# Editing an antibody Fv against a DUF1876 protein

The target was a DUF1876 domain-containing protein from Amycolatopsis.

Target sequence: MTQQTRNWQFDVTMDHEPRRTRAQIVLRAPEGYEFSGVGLAHRSGPARVSGYLALGRAMSDLTEELLEAAMIELEVEADRVWSS

Starting Fv, with heavy (HC) and light (LC) chains each numbered sequentially: VH: EVQLQQSGPELVQPGASVKISCKTSGYNYNIYRYHWVKQSHGKSLEWIGGINNLNGFASYKQSFKDKATLTVDKSSSTAYMELNSLTSEDSAVYYCATDNLEYWGQGTLVTVSA VL: DILLTQSPAILSVSPGERVSFSCRASQSVSDYLHWFQQRINGSPRLLIEYASYPLSGIPSRFSGSGSGTDFTLTINSVESEDIADYYCQQSKSSPLTFGSGTKLEIK

Structure prediction before any mutation:
């Protein structure tokens, strides 16, 4: 086999609380490392609207965690190059 | 219903380290992230950093990157913050809080002696 | 870092009066602006999330409004139990930041 496919997995959970929807996304790397994002949206109008908003906020939160992780890894690699 | 219980107050000498604990209890305590917040006397709240309870990955405000170390112990539902090389500027109340800052611990007073 | 500027530093009002707290962000935070109450010797308490949504158990006299850079917390009829410091906090970008706070005093 000359190619390795490495799957990442999203798991999305939507919890409907009395006054708000809570979305959580867990992103699992092939090595088992997990990233997460959480988003909340208060109920206003159709339940679909609060669901989309909560999910959108969870995606934004997850994006922030991924970008921060990437920046930390770049700092670690730069430090390794710098050291002696 | 969710409760965060922090360890008690600390009175320490300059140059010492302290480790503050934050234990979670209650029916609905699926905590995905802990945050730590500093409040110096007479000053506003300052975010120190946060830690993912699932994977232990921590991120920090730049000014705390060399001051604070965040860890979690999932088996005991406890988050920790260690502050090193303490100076009088580190004297403050330190809070832990959950996810969207909805639930807060009672605060831990750290006093670095003059 | 996103700076949150709260004004005024102190509000002094009589019971039953309407009060408004101002928070201005140095750049747009969309609706990722939240309000906290902190009574003397107490922990911060989340009142309003996402600019305008009270948490469960928050008295109906509290409301929030705004988006982008200008936000307002309003108490439409102040009660003696509302004596506290009030903070805005943004979650649009890391690091999370808080405003300097407004102290509410009641005559």
């Amino acid at each position: 086999m000359t190619q390795q496919t490495r799957n990442w997995q999203f798991d999305v959970t939507m919890d409907h609380e009395p006054r708000r929807t809570r979305a959580q996304i867990v992103l699992r790397a092939p090595e088992g490392y997990e990233f997460s994002g959480v988003g909340l949206a208060h109920r206003s109008g159709p339940a679909r609207v609060s669901g989309y908003l909560a999910l959108g906020r969870a995606m934004s939160d997850l994006t922030e965690e991924l970008l921060e992780a990437a920046m930390i890894e770049l700092e670690v690699e730069a430090d390794r190059v710098w050291s002696s | 219903e969710v409760q965060l219980q922090q360890s008690g107050p600390e009175l320490v000498q300059p140059g010492a380290s302290v480790k503050i604990s934050c234990k979670t209890s209650g029916y609905n305590y699926n905590i995905y992230r802990y945050h730590w917040v500093k409040q110096s006397h007479g000053k506003s709240l300052e975010w120190i950093g946060g830690i993912n309870n699932l994977n232990g990955f921590a991120s920090y405000k730049q000014s705390f990157k060399d001051k604070a170390t965040l860890t979690v112990d999932k088996s005991s539902s406890t988050a920790y913050m260690e502050l090193n090389s303490l100076t009088s500027e580190d004297s403050a109340v330190y809070y832990c809080a959950t996810d969207n800052l909805e639930y807060w611990g009672q605060g831990t007073l750290v006093t670095v002696s003059a | 870092d996103i700076l949150l500027t709260q004004s005024p530093a102190i509000l002094s009002v009589s019971p039953g009066e309407r009060v408004s707290f101002s928070c201005r962000a140095s750049q747009s935070v969309s609706d990722y602006l939240h309000w906290f109450q902190q009574r003397i010797n107490g922990s911060p308490r989340l009142l309003i999330e996402y600019a305008s949504y009270p948490l469960s158990g928050i008295p109906s006299r509290f409301s929030g409004s705004g988006s982008g850079t200008d936000f307002t917390l309003t108490i439409n009829s102040v009660e003696s139990e509302d004596i506290a410091d009030y903070y805005c906090q943004q979650s649009k970008s890391s690091p999370l930041t808080f405003g300097s706070g407004t102290k509410l005093e009641i005559k």

All structures and effects on binding were computed, and none was measured.

## Round 1: HC R33H + LC Y53F

The first case, HC R33H + LC Y53F, worsened predicted binding and was dropped. In CDR-H1, HC R33 had formed salt bridges with target D61 and E65. Histidine hydrogen-bonded to target S36 and E65 but gave up the charge pairing. Since LC F53 still lay against target H42, the lost bridges were the likelier cause.

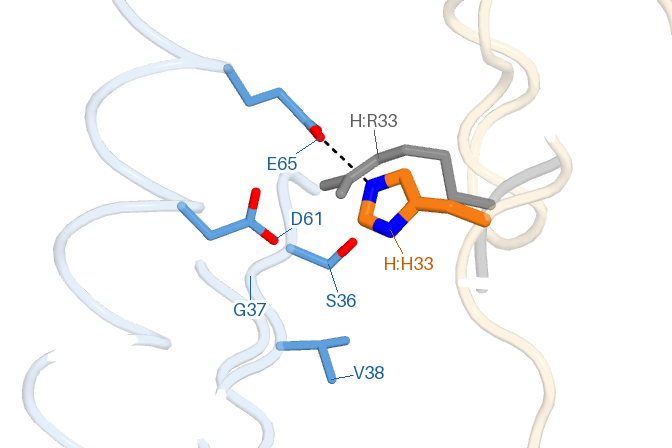
HC R33H near target S36, D61 and E65, with the old side chain gray, the new one orange and target residues blue. Each close-up shows one of several predicted models, with close polar atoms joined by dashes; the text follows the consensus of the predictions, so the two can differ.

## Round 2: LC Y50K + LC P54T

Introduced into the starting design, LC Y50K + LC P54T severely compromised modelled affinity. In CDR-L2, LC Y50 had rested against target L40 and R57, while LC P54 only grazed target H42. The variant could not be placed reliably, but lysine plausibly removed a packing surface and brought positive charge near an arginine.

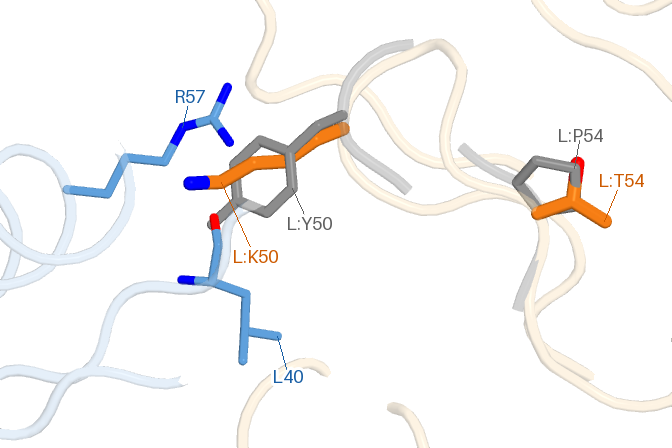
LC Y50K + LC P54T, overlaid on the earlier pose, beside target L40 and R57.

## Round 3: LC Y32R + LC Y50H

Against the running best, LC Y32R + LC Y50H was computed to be far worse. No dependable binding geometry emerged. LC Y32 had brushed target R57, so an arginine there may have been repelled, and histidine offered a smaller ring where LC Y50 had covered target L40 and R57.

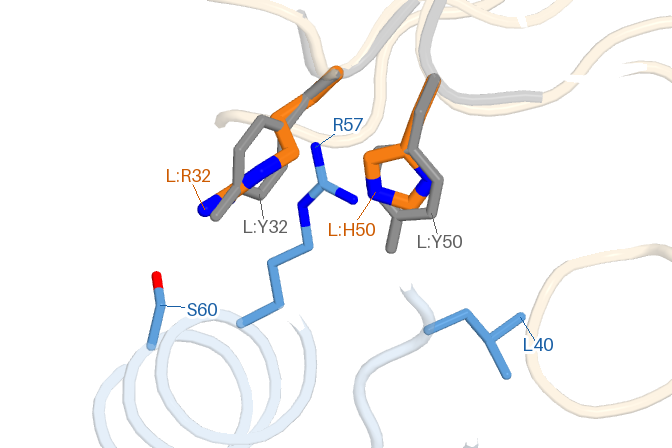
LC Y32R + LC Y50H, superimposed on the earlier pose, with target L40, R57 and S60.

## Round 4: LC D31H + LC Y32F

In the LC D31H + LC Y32F variant, predicted recognition of the target was far poorer. The arrangement of the complex was uncertain. Within CDR-L1, losing the salt bridge from LC D31 to target R57 seemed a likelier cost than removing the hydroxyl of the lightly engaged LC Y32.

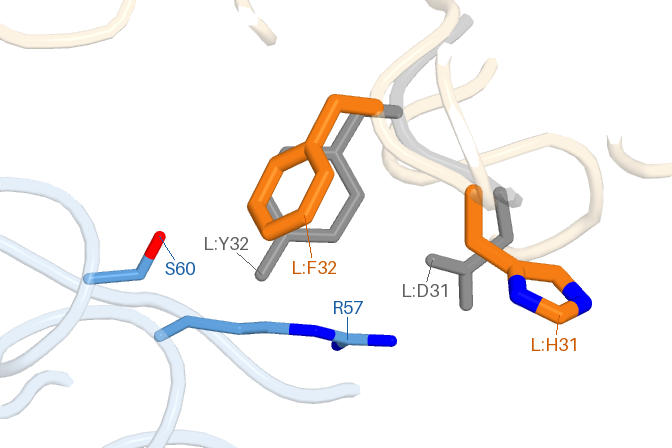
LC D31H + LC Y32F near target R57 and S60.

## Round 5: LC E49Q + LC S94H

The next pair, LC E49Q + LC S94H, left predicted binding about the same and was not kept. Framework residue LC E49 had formed a salt bridge with target R20 and a hydrogen bond with H42; glutamine hydrogen-bonded to both. In CDR-L3, LC H94 retained a backbone hydrogen bond to target E64 and added a bond to E68. Either neutral polar contacts sufficed at LC position 49, or gains elsewhere masked a loss.

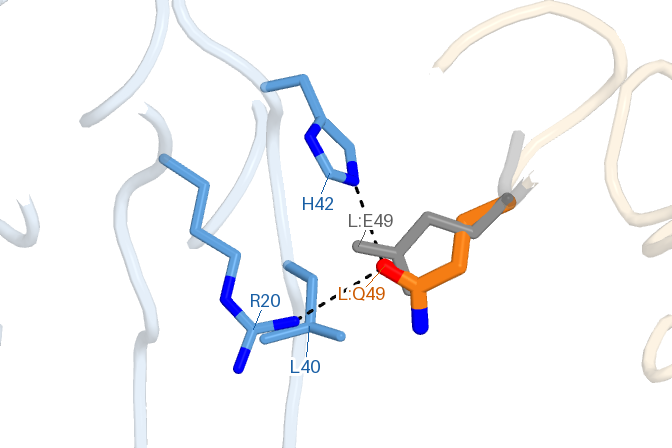
LC E49Q with target R20, L40 and H42.

## Round 6: HC N30D + HC D99E

Once introduced, HC N30D + HC D99E improved modelled affinity, and the variant became the running best. In CDR-H3, the longer glutamate preserved the salt bridge to target R22. HC D30 only skirted that arginine, as asparagine had, while HC Y29 newly settled against it. Extra negative charge or better reach may have helped, but neither edit was tested alone.

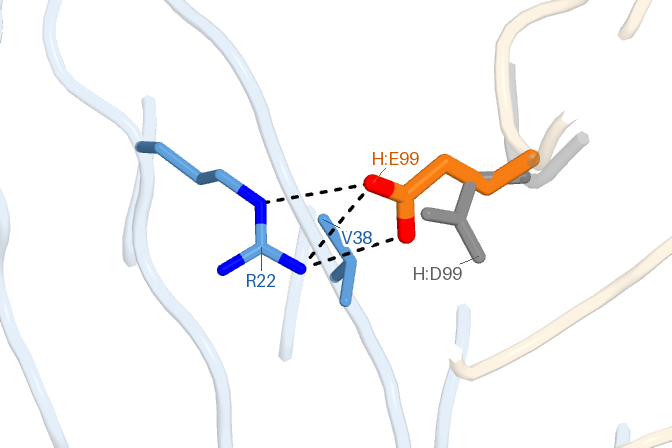
HC D99E beside target R22 and V38.

## Round 7: HC E99L + LC S94E

Compared with the new running best, HC E99L + LC S94E was predicted to bind worse. Leucine traded the salt bridge to target R22 for nonpolar contact with V38. LC E94 lost the backbone hydrogen bond to target E64 and set one acid beside another. Either change could have explained the decline.

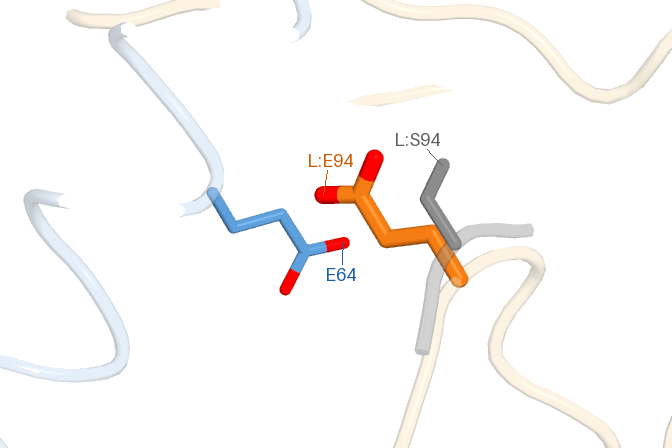
LC S94E next to target E64.

## Round 8: HC Y29R + HC E99R

With HC Y29R + HC E99R, computed recognition was far poorer. HC Y29 had lain against target D15, E17 and R22, hydrogen-bonding to E17, and HC E99 had paired with R22. No trustworthy model of the complex resulted, although repulsion between the new arginines and target R22 was a reasonable inference.

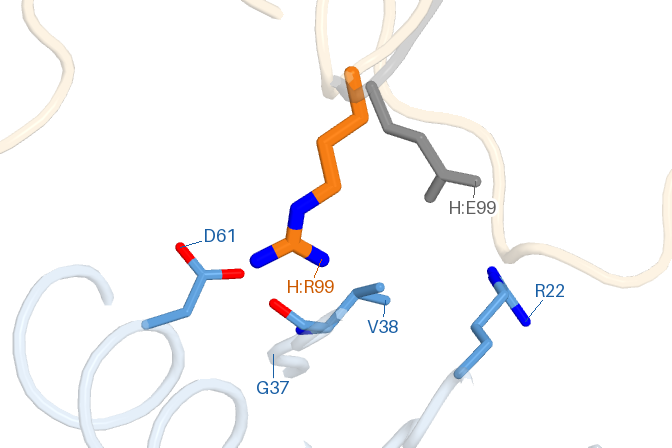
HC E99R, laid over the earlier pose, with target R22, V38 and D61.

## Round 9: HC E102T + LC D31A

The combination HC E102T + LC D31A greatly weakened predicted binding. It removed the acids that linked HC E102 to target R20 and LC D31 to target R57. The Fv's orientation became uncertain, suggesting that one or both salt bridges had helped to position it.

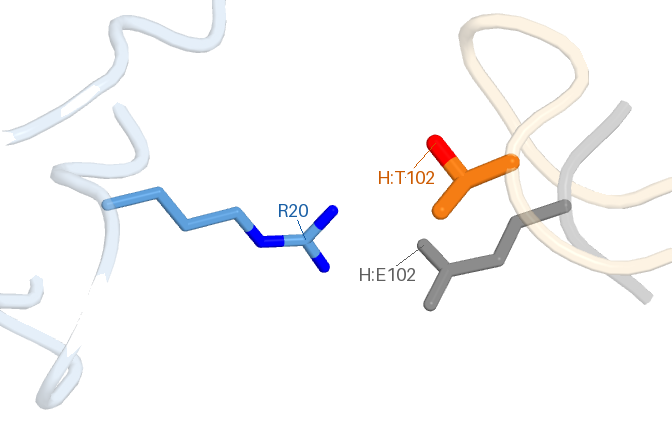
HC E102T near target R20.

## Round 10: HC R33K + HC N53P

Built into the binder, HC R33K + HC N53P raised expected affinity, and both edits were carried forward. The contacts did not readily explain this: lysine lost the arginine's bridges to target D61 and E65, and HC position 53 had no lasting partner before or after. Neighbouring HC L54 gained contact with target E34, so proline may have favorably shaped CDR-H2.

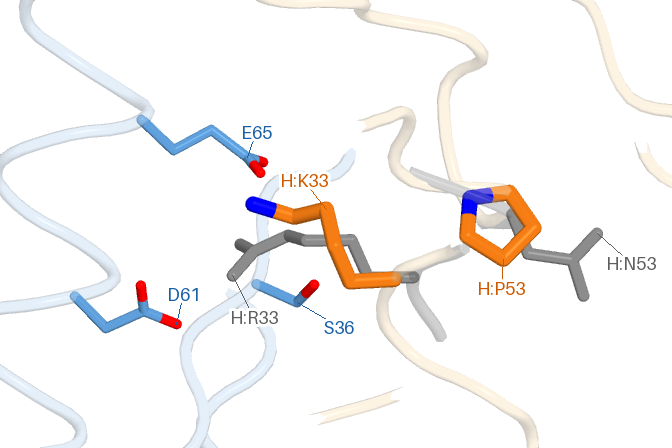
HC R33K + HC N53P with target S36, D61 and E65.

## Round 11: LC E49L + LC Y50Q

Relative to the running best, LC E49L + LC Y50Q came out far worse in prediction. Its mode of binding was unresolved. Leucine could not reproduce the polar bonds from LC E49 to target R20 and H42, and glutamine lacked the ring that LC Y50 had laid against target L40 and R57. Both losses may have mattered.

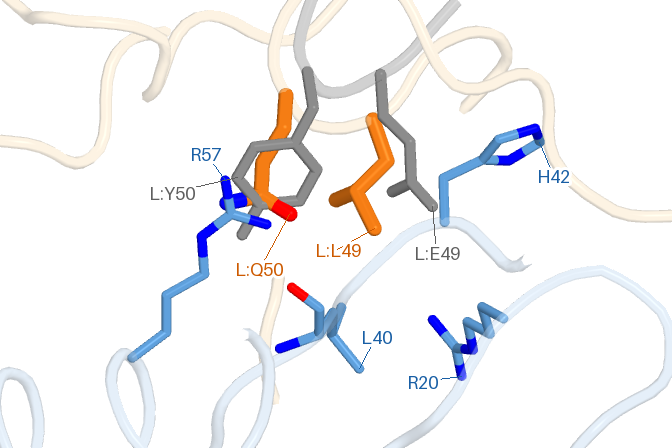
LC E49L + LC Y50Q among target R20, L40, H42 and R57.

## Round 12: HC Y34V + HC F57L

In the HC Y34V + HC F57L variant, modelled recognition was better, making it the running best. In CDR-H2, HC F57 had touched target F35 and A69, whereas leucine sat against helical E65 and A69. HC position 34 made no persistent contact either way.

Elsewhere, HC I31 engaged target R22 and Q24, HC K33 bridged to target D61, and HC Y32 left target V38. The smaller side chains may have let the loops settle differently.

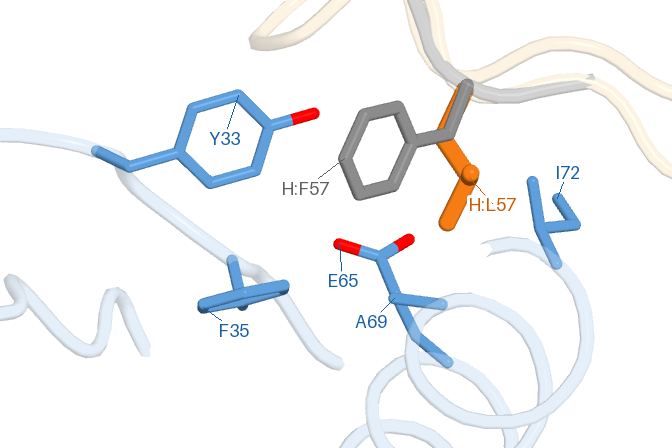
HC F57L near target F35, E65, A69 and I72.

## Round 13: HC E99S + LC K92R

The pairing HC E99S + LC K92R worsened predicted binding. By this stage HC E99 leaned on target V38, a contact the short serine did not keep. HC Y29 also lost its hold on target D15, E17 and R22. Neither residue at LC position 92 engaged the target consistently, which pointed toward the HC edit.

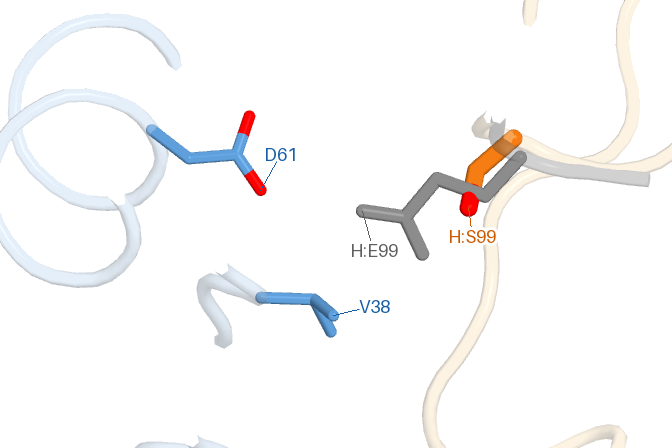
HC E99S with target V38 and D61.

## Round 14: HC Y29P + HC L57G

Placed in the running best, HC Y29P + HC L57G sharply reduced computed affinity. Proline abandoned the tyrosine's contacts with target D15, E17 and R22. Glycine, lacking a side chain, left target E65 and A69 and merely grazed Y33. The bridge from HC K33 to target D61 also disappeared, suggesting that the disturbance had spread.

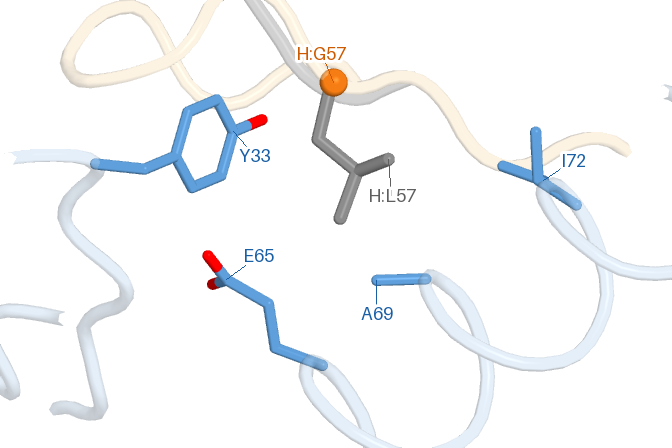
HC L57G beside target Y33, E65, A69 and I72.

## Round 15: HC Y29N + LC E49F

Set against the running best, HC Y29N + LC E49F was predicted to be far worse. Asparagine kept none of the tyrosine's contacts with target D15, E17 and R22. LC F49 fitted against target L40, A41 and H42 but forfeited the polar bonds to R20 and H42. The added nonpolar contact apparently could not offset these losses.

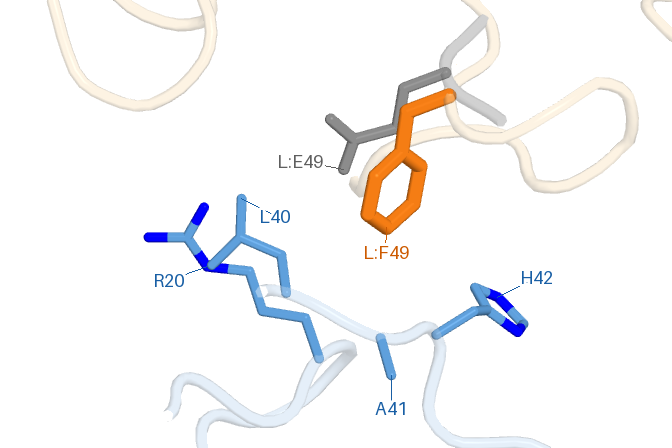
LC E49F with target R20, L40, A41 and H42.

## Round 16: HC N55K + LC Y53F

For the HC N55K + LC Y53F variant, predicted recognition was poorer. HC N55 had hydrogen-bonded with target Y33, E65 and the backbone of E34; lysine bonded instead to the backbone of target G32. LC F53 stayed on target H42 but lacked the hydroxyl that by now reached S44. Both edits thinned the hydrogen bonding, a plausible cause.

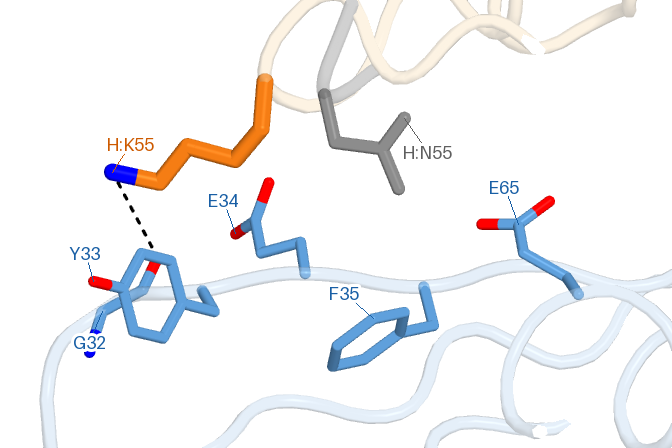
HC N55K near target G32, Y33, E34 and E65.

## Round 17: LC L55V + LC S56P

The edits LC L55V + LC S56P weakened modelled binding. Both original CDR-L2 residues had lightly touched target loop residue R19. Valine withdrew, while proline pressed more closely against it. These small shifts gave no clear explanation.

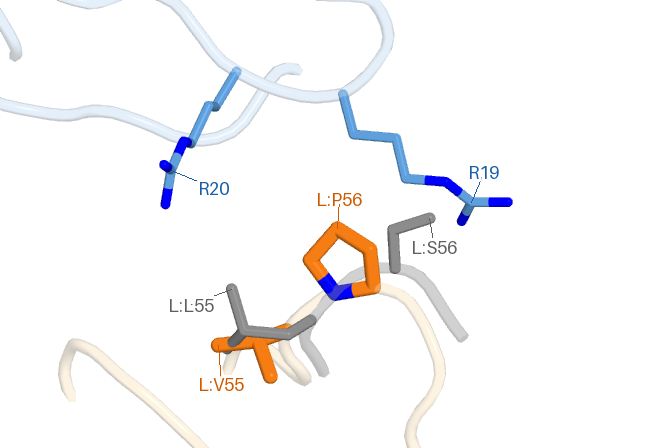
LC L55V + LC S56P beside target R19 and R20.

## The resulting design and what the predictions favored

The best design came from round 12 and was predicted to bind far better than the start, with a confidently modelled interface. It carried HC N30D + R33K + Y34V + N53P + F57L + D99E and an unchanged LC.

Final sequence: VH: EVQLQQSGPELVQPGASVKISCKTSGYNYDIYKVHWVKQSHGKSLEWIGGINPLNGLASYKQSFKDKATLTVDKSSSTAYMELNSLTSEDSAVYYCATENLEYWGQGTLVTVSA VL: DILLTQSPAILSVSPGERVSFSCRASQSVSDYLHWFQQRINGSPRLLIEYASYPLSGIPSRFSGSGSGTDFTLTINSVESEDIADYYCQQSKSSPLTFGSGTKLEIK

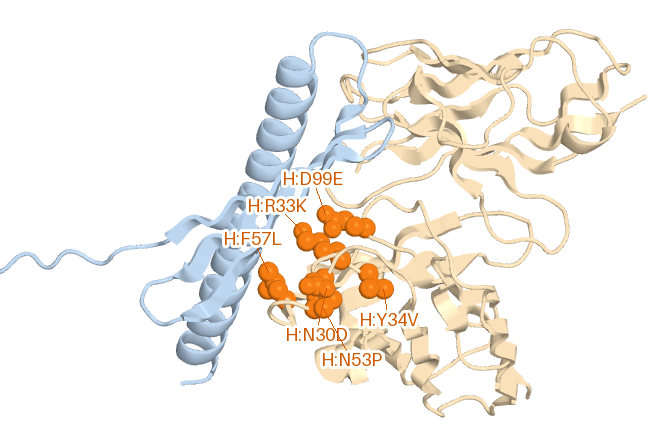
The final complex, with the target pale blue, the binder pale orange and side chains that differ from the start as orange spheres.

Because edits came in pairs, preferences at single positions remained inferences. The predictions favored acids facing the target's arginines: HC E102 and LC E49 at R20, LC D31 at R57, and the long HC E99 near R22 and V38. Glutamine appeared tolerable at LC position 49. The target's acidic D61 and E65 suited a cation at HC position 33, where lysine bridged to both in the final model.

Tyrosines were favored at HC 29, against target D15, E17 and R22; at LC 50, against target R57; and at LC 53, against target H42 and S44. In CDR-H2, the preferred combination was HC P53, hydrogen-bonding HC N52 and N55, and leucines at HC 54 and 57 along the target's strand and helix.

The changes to avoid were new positive charge near target R22 or R57, an acid beside target E64, nonpolar replacements for the binder's interfacial acids, and removal of the ring at HC Y29 or LC Y50.